# A helical minibinder on a phage tail assembly protein

The target, a phage tail assembly protein from Rhizobium sp. Root149: MMMVTVTLKKPVEHDGGKLTELHFNREAEVGDMILASRFSTNEEKTAVMLAALSDTPLPLFKKIKLPDFNRILDQTKHLLSDLEGNE

The starting design, a 92-residue minibinder: SARLMRELPPAIEEIKKTWPKEHMKQIRKTYKELKKAYRAKKRAEREGGDVAAAKRRFRRALRRLKKSFDEGGQAFAKLEAAEEKKKGGKNN

Predicted starting complex, target first:
Amino acid sequence: MMMVTVTLKKPVEHDGGKLTELHFNREAEVGDMILASRFSTNEEKTAVMLAALSDTPLPLFKKIKLPDFNRILDQTKHLLSDLEGNE
Amino acid sequence: SARLMRELPPAIEEIKKTWPKEHMKQIRKTYKELKKAYRAKKRAEREGGDVAAAKRRFRRALRRLKKSFDEGGQAFAKLEAAEEKKKGGKNN
């Protein structure tokens, strides 16, 4: 299992702090897919799963700028692949 | 894929406690089809059959299962939202 750290080019401000990087240290599980199932768009489902994998609250994760989000996705897609049917 | 097949049964049992029964029936149906596709894939791999076709069948069955989970999850989210709206303002 490969750990992934993604440093944000545009850090996210929040109550009393700043999100500057994310640490992804596990593959997505069926439980993450089920949590994401409650949301209607593929983009939001992906955000929910990546927020869970990085132990980041979803409201905070949703403030990440789109270029940073795309970089996160590119670097973490192998952690989602079993649930995507891409084997 | 073996990990996925191990994780699905306990997850299905957990959501069965709270998700609407009609969606649970559909999830069990698509899960059954996924099991059939998985066994066919393992057989093709073992016996030198058409593995590419079996993998496509498995991926298709997995997409159908995920769709059934999505429909159930969204239905459950609507029930939760309706409960929150009833509790809006002060608790009764």

The site on the target has a hydrophobic patch formed by Val30, Met33 and Ile34. Around it lie acidic Glu27 and Glu29, basic Arg38 and Lys45, and the stretch from Asp82 to Gly85. The binder meets this surface mainly with helices 1 and 3.

All structures and binding effects here are computed, and only experiments could confirm them. Each mutant is built on and compared with the template, the best design so far.

## Helix 1 and its partners

Combining p.Ala11Phe with p.Glu80Arg gives a far poorer predicted binder. In the template, Ala11 of helix 1 grazes target Val30 and Ile34, while Glu80 of helix 3 forms a salt bridge with target Arg38. The mutant has no reliable pose. Setting one arginine against another could be repulsive, but the effects of the two changes cannot be separated.

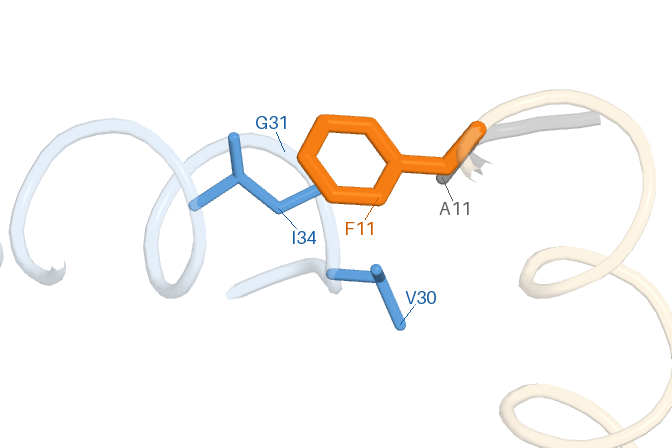
The p.Ala11Phe change, overlaid on the template's pose near target Val30, Gly31 and Ile34, with the old side chain gray, the new one orange and target residues blue. These views use one predicted model apiece and draw its polar contacts as dashes; the discussion ignores those that don't recur across predictions.

The p.Ser1His mutant is a poorer predicted binder. Ser1, at the binder's amino terminus, makes a backbone hydrogen bond to target Asp82, whereas histidine only rests against that residue. Binder Leu62 and Phe76 gain packing on target Gly85 and Arg38 respectively, apparently without making up for the lost bond.

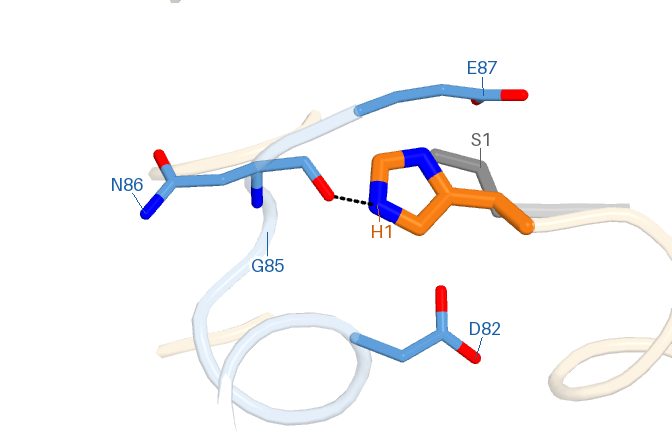
The p.Ser1His change beside target Asp82, Gly85, Asn86 and Glu87.

With p.Ile15Phe, the design is a much poorer predicted binder. Both the old and new side chains on helix 1 lie against target Ile34, so the contacts alone do not explain the drop. A rigid aromatic ring may fit this spot less well than a branched aliphatic group.

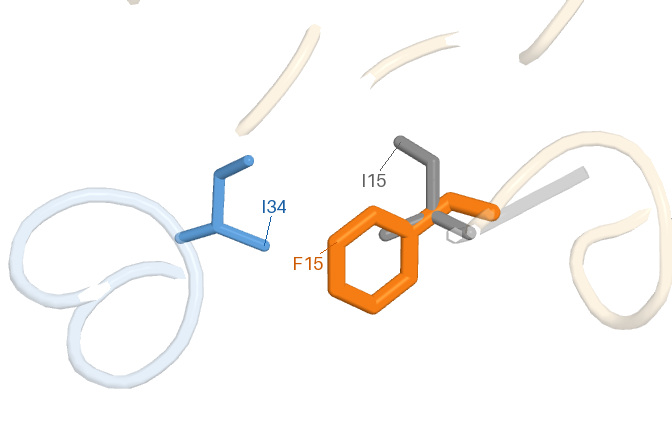
The p.Ile15Phe change next to target Ile34.

Together, p.Glu7Ser and p.Ala11Ser make a far poorer predicted binder. Glu7 on helix 1 lies against target Glu29 and Val30 and hydrogen-bonds to the Val30 backbone. The mutant cannot be placed with confidence. Serine may be too short to keep that bond at position 7, or too polar for the hydrophobic patch at position 11.

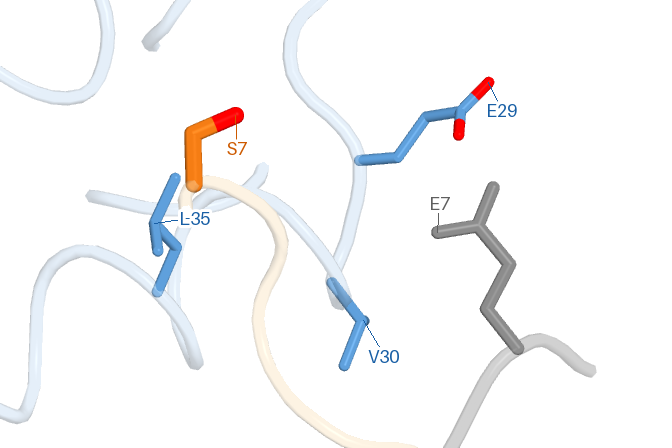
The p.Glu7Ser change, overlaid on the template's pose near target Glu29, Val30 and Leu35.

## Helix 3 and the loop after helix 1

A far poorer predicted binder results from p.Trp19Ile with p.Arg59Asn. Trp19, in a binder loop, covers target Ile34, and Arg59 of helix 3 leans on target Gly85. Both replacements are smaller and might leave these surfaces uncovered, but no dependable pose emerges to show which loss matters.

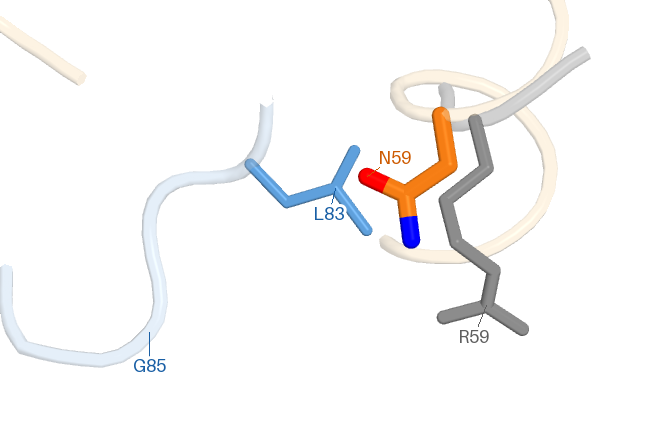
The p.Arg59Asn change near target Leu83 and Gly85.

The single change p.Gly73Asn yields a much poorer predicted binder. Gly73 of helix 3 only brushes target Ser37 and Arg38, and with asparagine the binding pose becomes uncertain. Glycine may be useful because its lack of a side chain lets the helix approach closely.

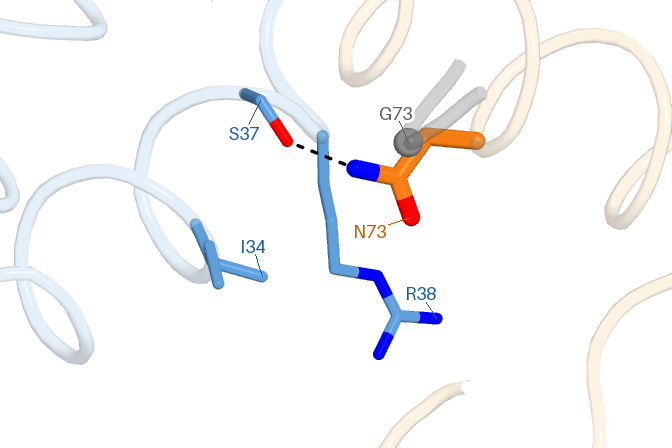
The p.Gly73Asn change beside target Ile34, Ser37 and Arg38.

The mutant carrying p.Asp70Thr and p.Ala77Tyr is a poorer predicted binder. On helix 3, the salt bridge from Asp70 to target Lys45 gives way to a hydrogen bond from neutral threonine. Tyrosine lies on target Arg38 as alanine does, but the bridge between binder Glu80 and Arg38 disappears. Weaker charge pairing is a plausible cause, to which either change could contribute.

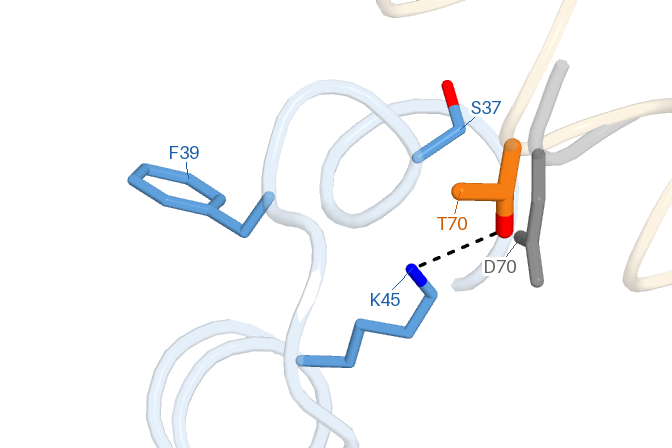
The p.Asp70Thr change near target Ser37, Phe39 and Lys45.

Introducing p.Gly73Asp produces a far poorer predicted binder. Although aspartate could in principle pair with nearby target Arg38, no reliable pose is found. Since neutral asparagine fares similarly, lack of room is a likelier explanation than charge.

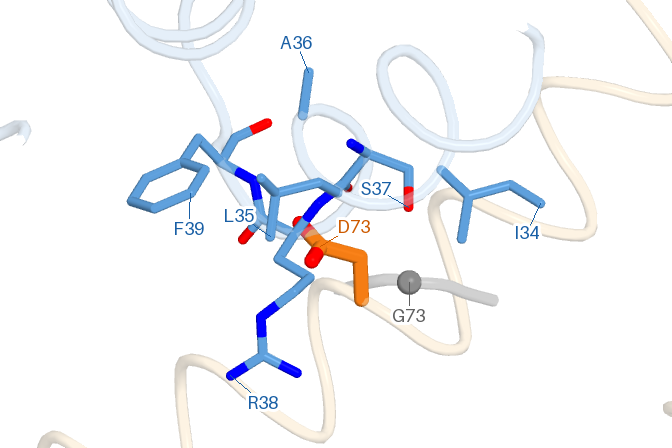
The p.Gly73Asp change, overlaid on the template's pose beside target Ile34 through Phe39.

## The amino terminus and the face of helix 3

With p.Ser1Arg, the design is a poorer predicted binder. Arginine trades the backbone hydrogen bond to target Asp82 for a salt bridge, while binder Lys66 loses its hydrogen bond to the backbone of target Leu83. A new charge pair need not help if it unsettles neighboring contacts.

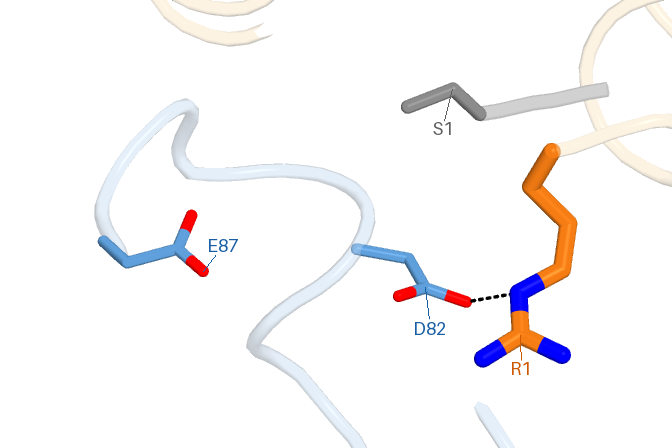
The p.Ser1Arg change beside target Asp82 and Glu87.

Pairing p.Phe58Met with p.Glu80Thr gives a poorer predicted binder. Position 58 on helix 3 makes no lasting target contact with either side chain. Threonine at 80 hardly reaches target Arg38, and the salt bridge is gone, although binder Ala11 and Phe76 gain packing on target Val30 and Arg38 respectively. The missing bridge is the visible suspect, but an effect of Met58 on the binder's fold is also possible.

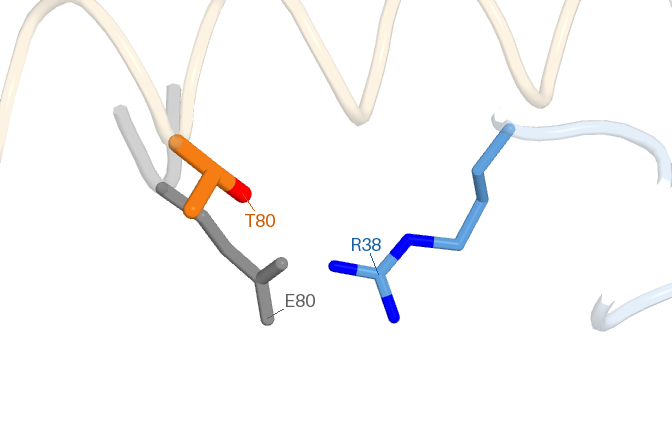
The p.Glu80Thr change next to target Arg38.

The combination of p.Phe69Gln and p.Ala77Leu is a far poorer predicted binder. In the template, Phe69 of helix 3 sits on target Met33 and Ile34, and Ala77 on target Arg38. The mutant's placement is uncertain. A polar amide may suit the hydrophobic patch badly, or leucine may crowd Arg38.

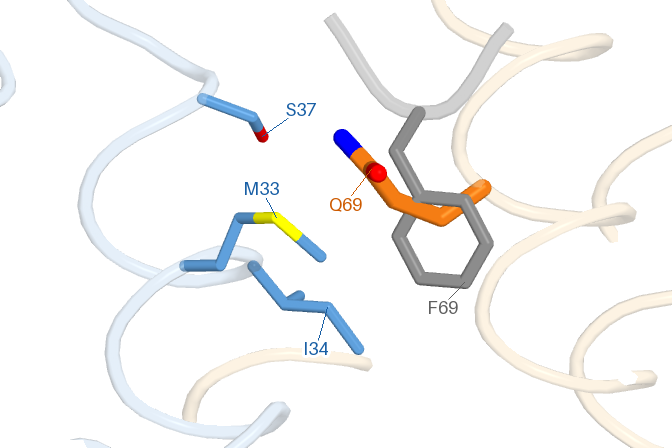
The p.Phe69Gln change near target Met33, Ile34 and Ser37.

A much poorer predicted binder comes from p.Ser1Tyr. No trustworthy pose remains to show what becomes of the bond to target Asp82. Histidine, arginine and tyrosine differ in chemistry but are all larger than serine, which suggests that this terminus favors a small residue.

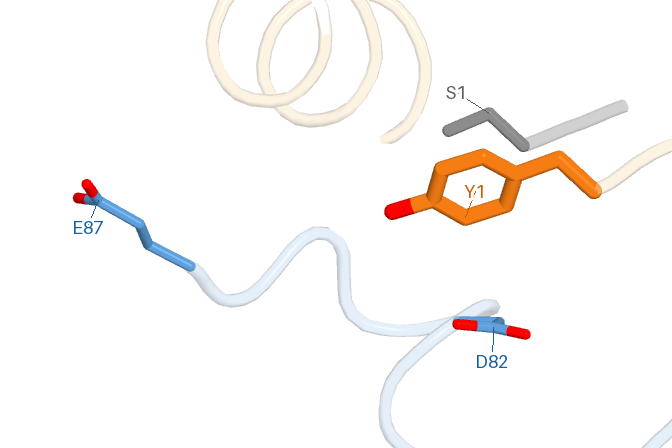
The p.Ser1Tyr change, overlaid on the template's pose near target Asp82 and Glu87.

## Around target Asp82 and Leu83

The p.Leu62Trp mutant is a better predicted binder. Leu62 on helix 3 makes only glancing contact with target Asp82, Leu83 and Gly85. Tryptophan spreads across target Met33, Leu83, Glu84 and Gly85 and hydrogen-bonds to the Leu83 backbone. Its broad ring, which carries an NH donor, probably suits a spot offering both nonpolar surface and an accessible backbone carbonyl. This mutant becomes the template.

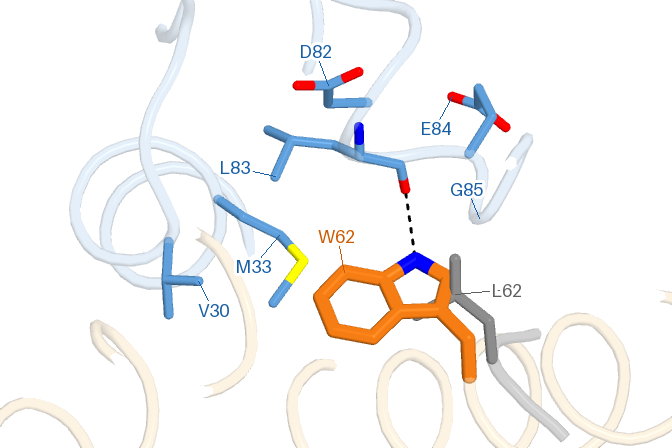
The p.Leu62Trp change among target Val30, Met33, Asp82, Leu83, Glu84 and Gly85.

Adding p.Arg3Asn leaves the design about as good a predicted binder. In this template, Arg3 of helix 1 forms salt bridges with target Glu27 and Asp82 and a hydrogen bond to the backbone of target Ala28. Asparagine merely grazes Asp82, and binder Gln74 loses its bond to the backbone of target Phe39. These polar contacts may be worth little overall, perhaps because water competes for them. The template keeps Arg3.

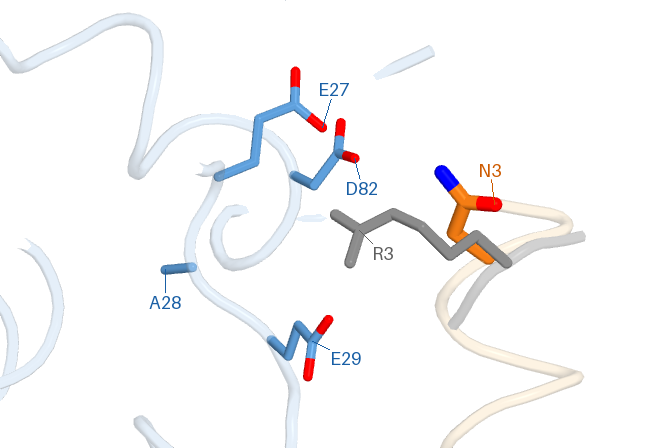
The p.Arg3Asn change near target Glu27, Ala28, Glu29 and Asp82.

## Target Arg38 and the hydrophobic patch

With p.Ala77Ile and p.Glu80Met, the mutant is a poorer predicted binder. Isoleucine keeps the packing on target Arg38, but methionine gives up the salt bridge and finds no stable partner. Binder Gln74 gains a hydrogen bond to the backbone of target Ser37. The result again suggests that Arg38 favors an acidic partner, though added bulk at 77 could share the blame.

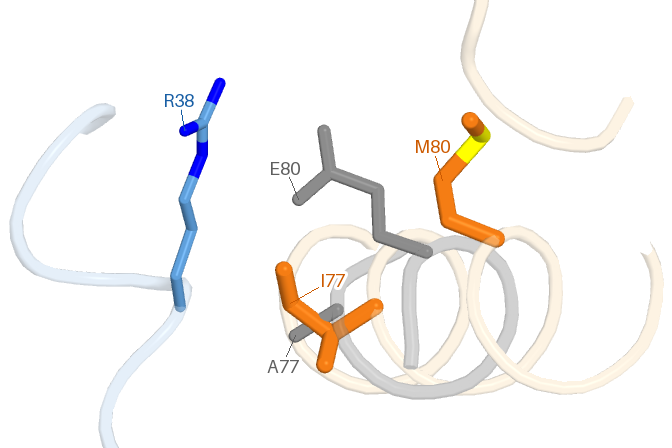
The p.Ala77Ile and p.Glu80Met changes beside target Arg38.

The p.Ala11Trp mutant is neither a clearly better nor a clearly poorer predicted binder. Where alanine just reaches target Val30 and Ile34, tryptophan lies against both and against target Gly31. The extra contact brings no evident gain, but the tolerance of so large a ring argues against bulk at 11 as the cause of the earlier Phe11 double mutant's result, although the templates differ. Ala11 stays.

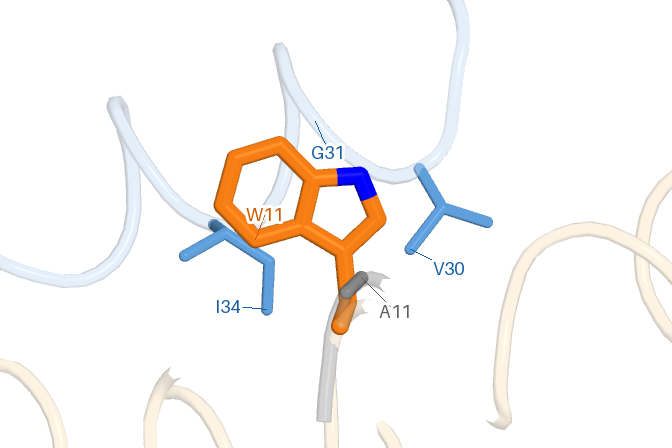
The p.Ala11Trp change next to target Val30, Gly31 and Ile34.

Making p.Glu7Gln and p.Phe69Ile together gives a better predicted binder. Glutamine preserves the packing on target Glu29 and Val30 and the bond to the Val30 backbone, while removing a negative charge close to Glu29. Ile69 only lightly touches target Met33, Ile34 and Ser37. Binder Arg3 gains packing on target Glu27, while binder Lys66 and Gln74 lose their bonds to the backbones of target Leu83 and Phe39. Relief of charge repulsion is a reasonable explanation, but neither change is tested alone. Both enter the template.

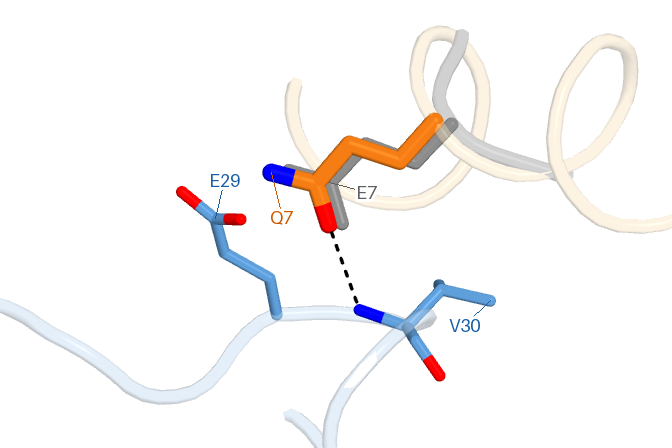
The p.Glu7Gln change beside target Glu29 and Val30.

## The assembled interface

The best design overall carries p.Glu7Gln, p.Leu62Trp and p.Phe69Ile. It is a far better predicted binder than the starting design, and its interface is modelled with confidence.

Its sequence: SARLMRQLPPAIEEIKKTWPKEHMKQIRKTYKELKKAYRAKKRAEREGGDVAAAKRRFRRAWRRLKKSIDEGGQAFAKLEAAEEKKKGGKNN

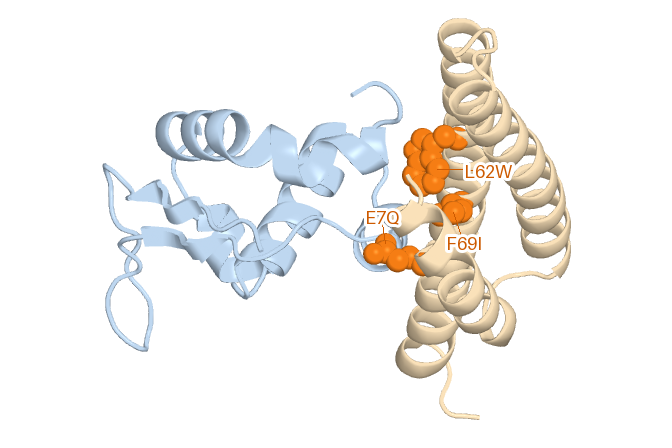
The final complex, with the target pale blue, the binder pale orange and the side chains that differ from the start shown as orange spheres.

The predictions favor nonpolar cover for the target's hydrophobic patch, with binder Leu8 on Val30, Ile15 and Trp19 on Ile34, and the side chain of Lys66 along Met33. The clearest single gain comes from tryptophan at binder position 62, which spans target Met33, Leu83 and Gly85 and bonds to the Leu83 backbone. Position 7 appears to suit a neutral side chain long enough to bond to the backbone of target Val30. Position 69 accommodates isoleucine, at least alongside Gln7.

On the target's basic side, the predictions favor keeping binder Asp70 opposite Lys45 and Glu80 opposite Arg38, with Phe76 and a small Ala77 resting on that arginine. The evidence for positions 70, 77 and 80 comes only from paired changes. Binder positions 3 and 11 appear more forgiving.

The predictions argue against replacing the binder's Gly73, enlarging Ser1 or putting phenylalanine at 15. More tentatively, they disfavor an acid beside target Glu29 and the loss of the acid facing target Arg38.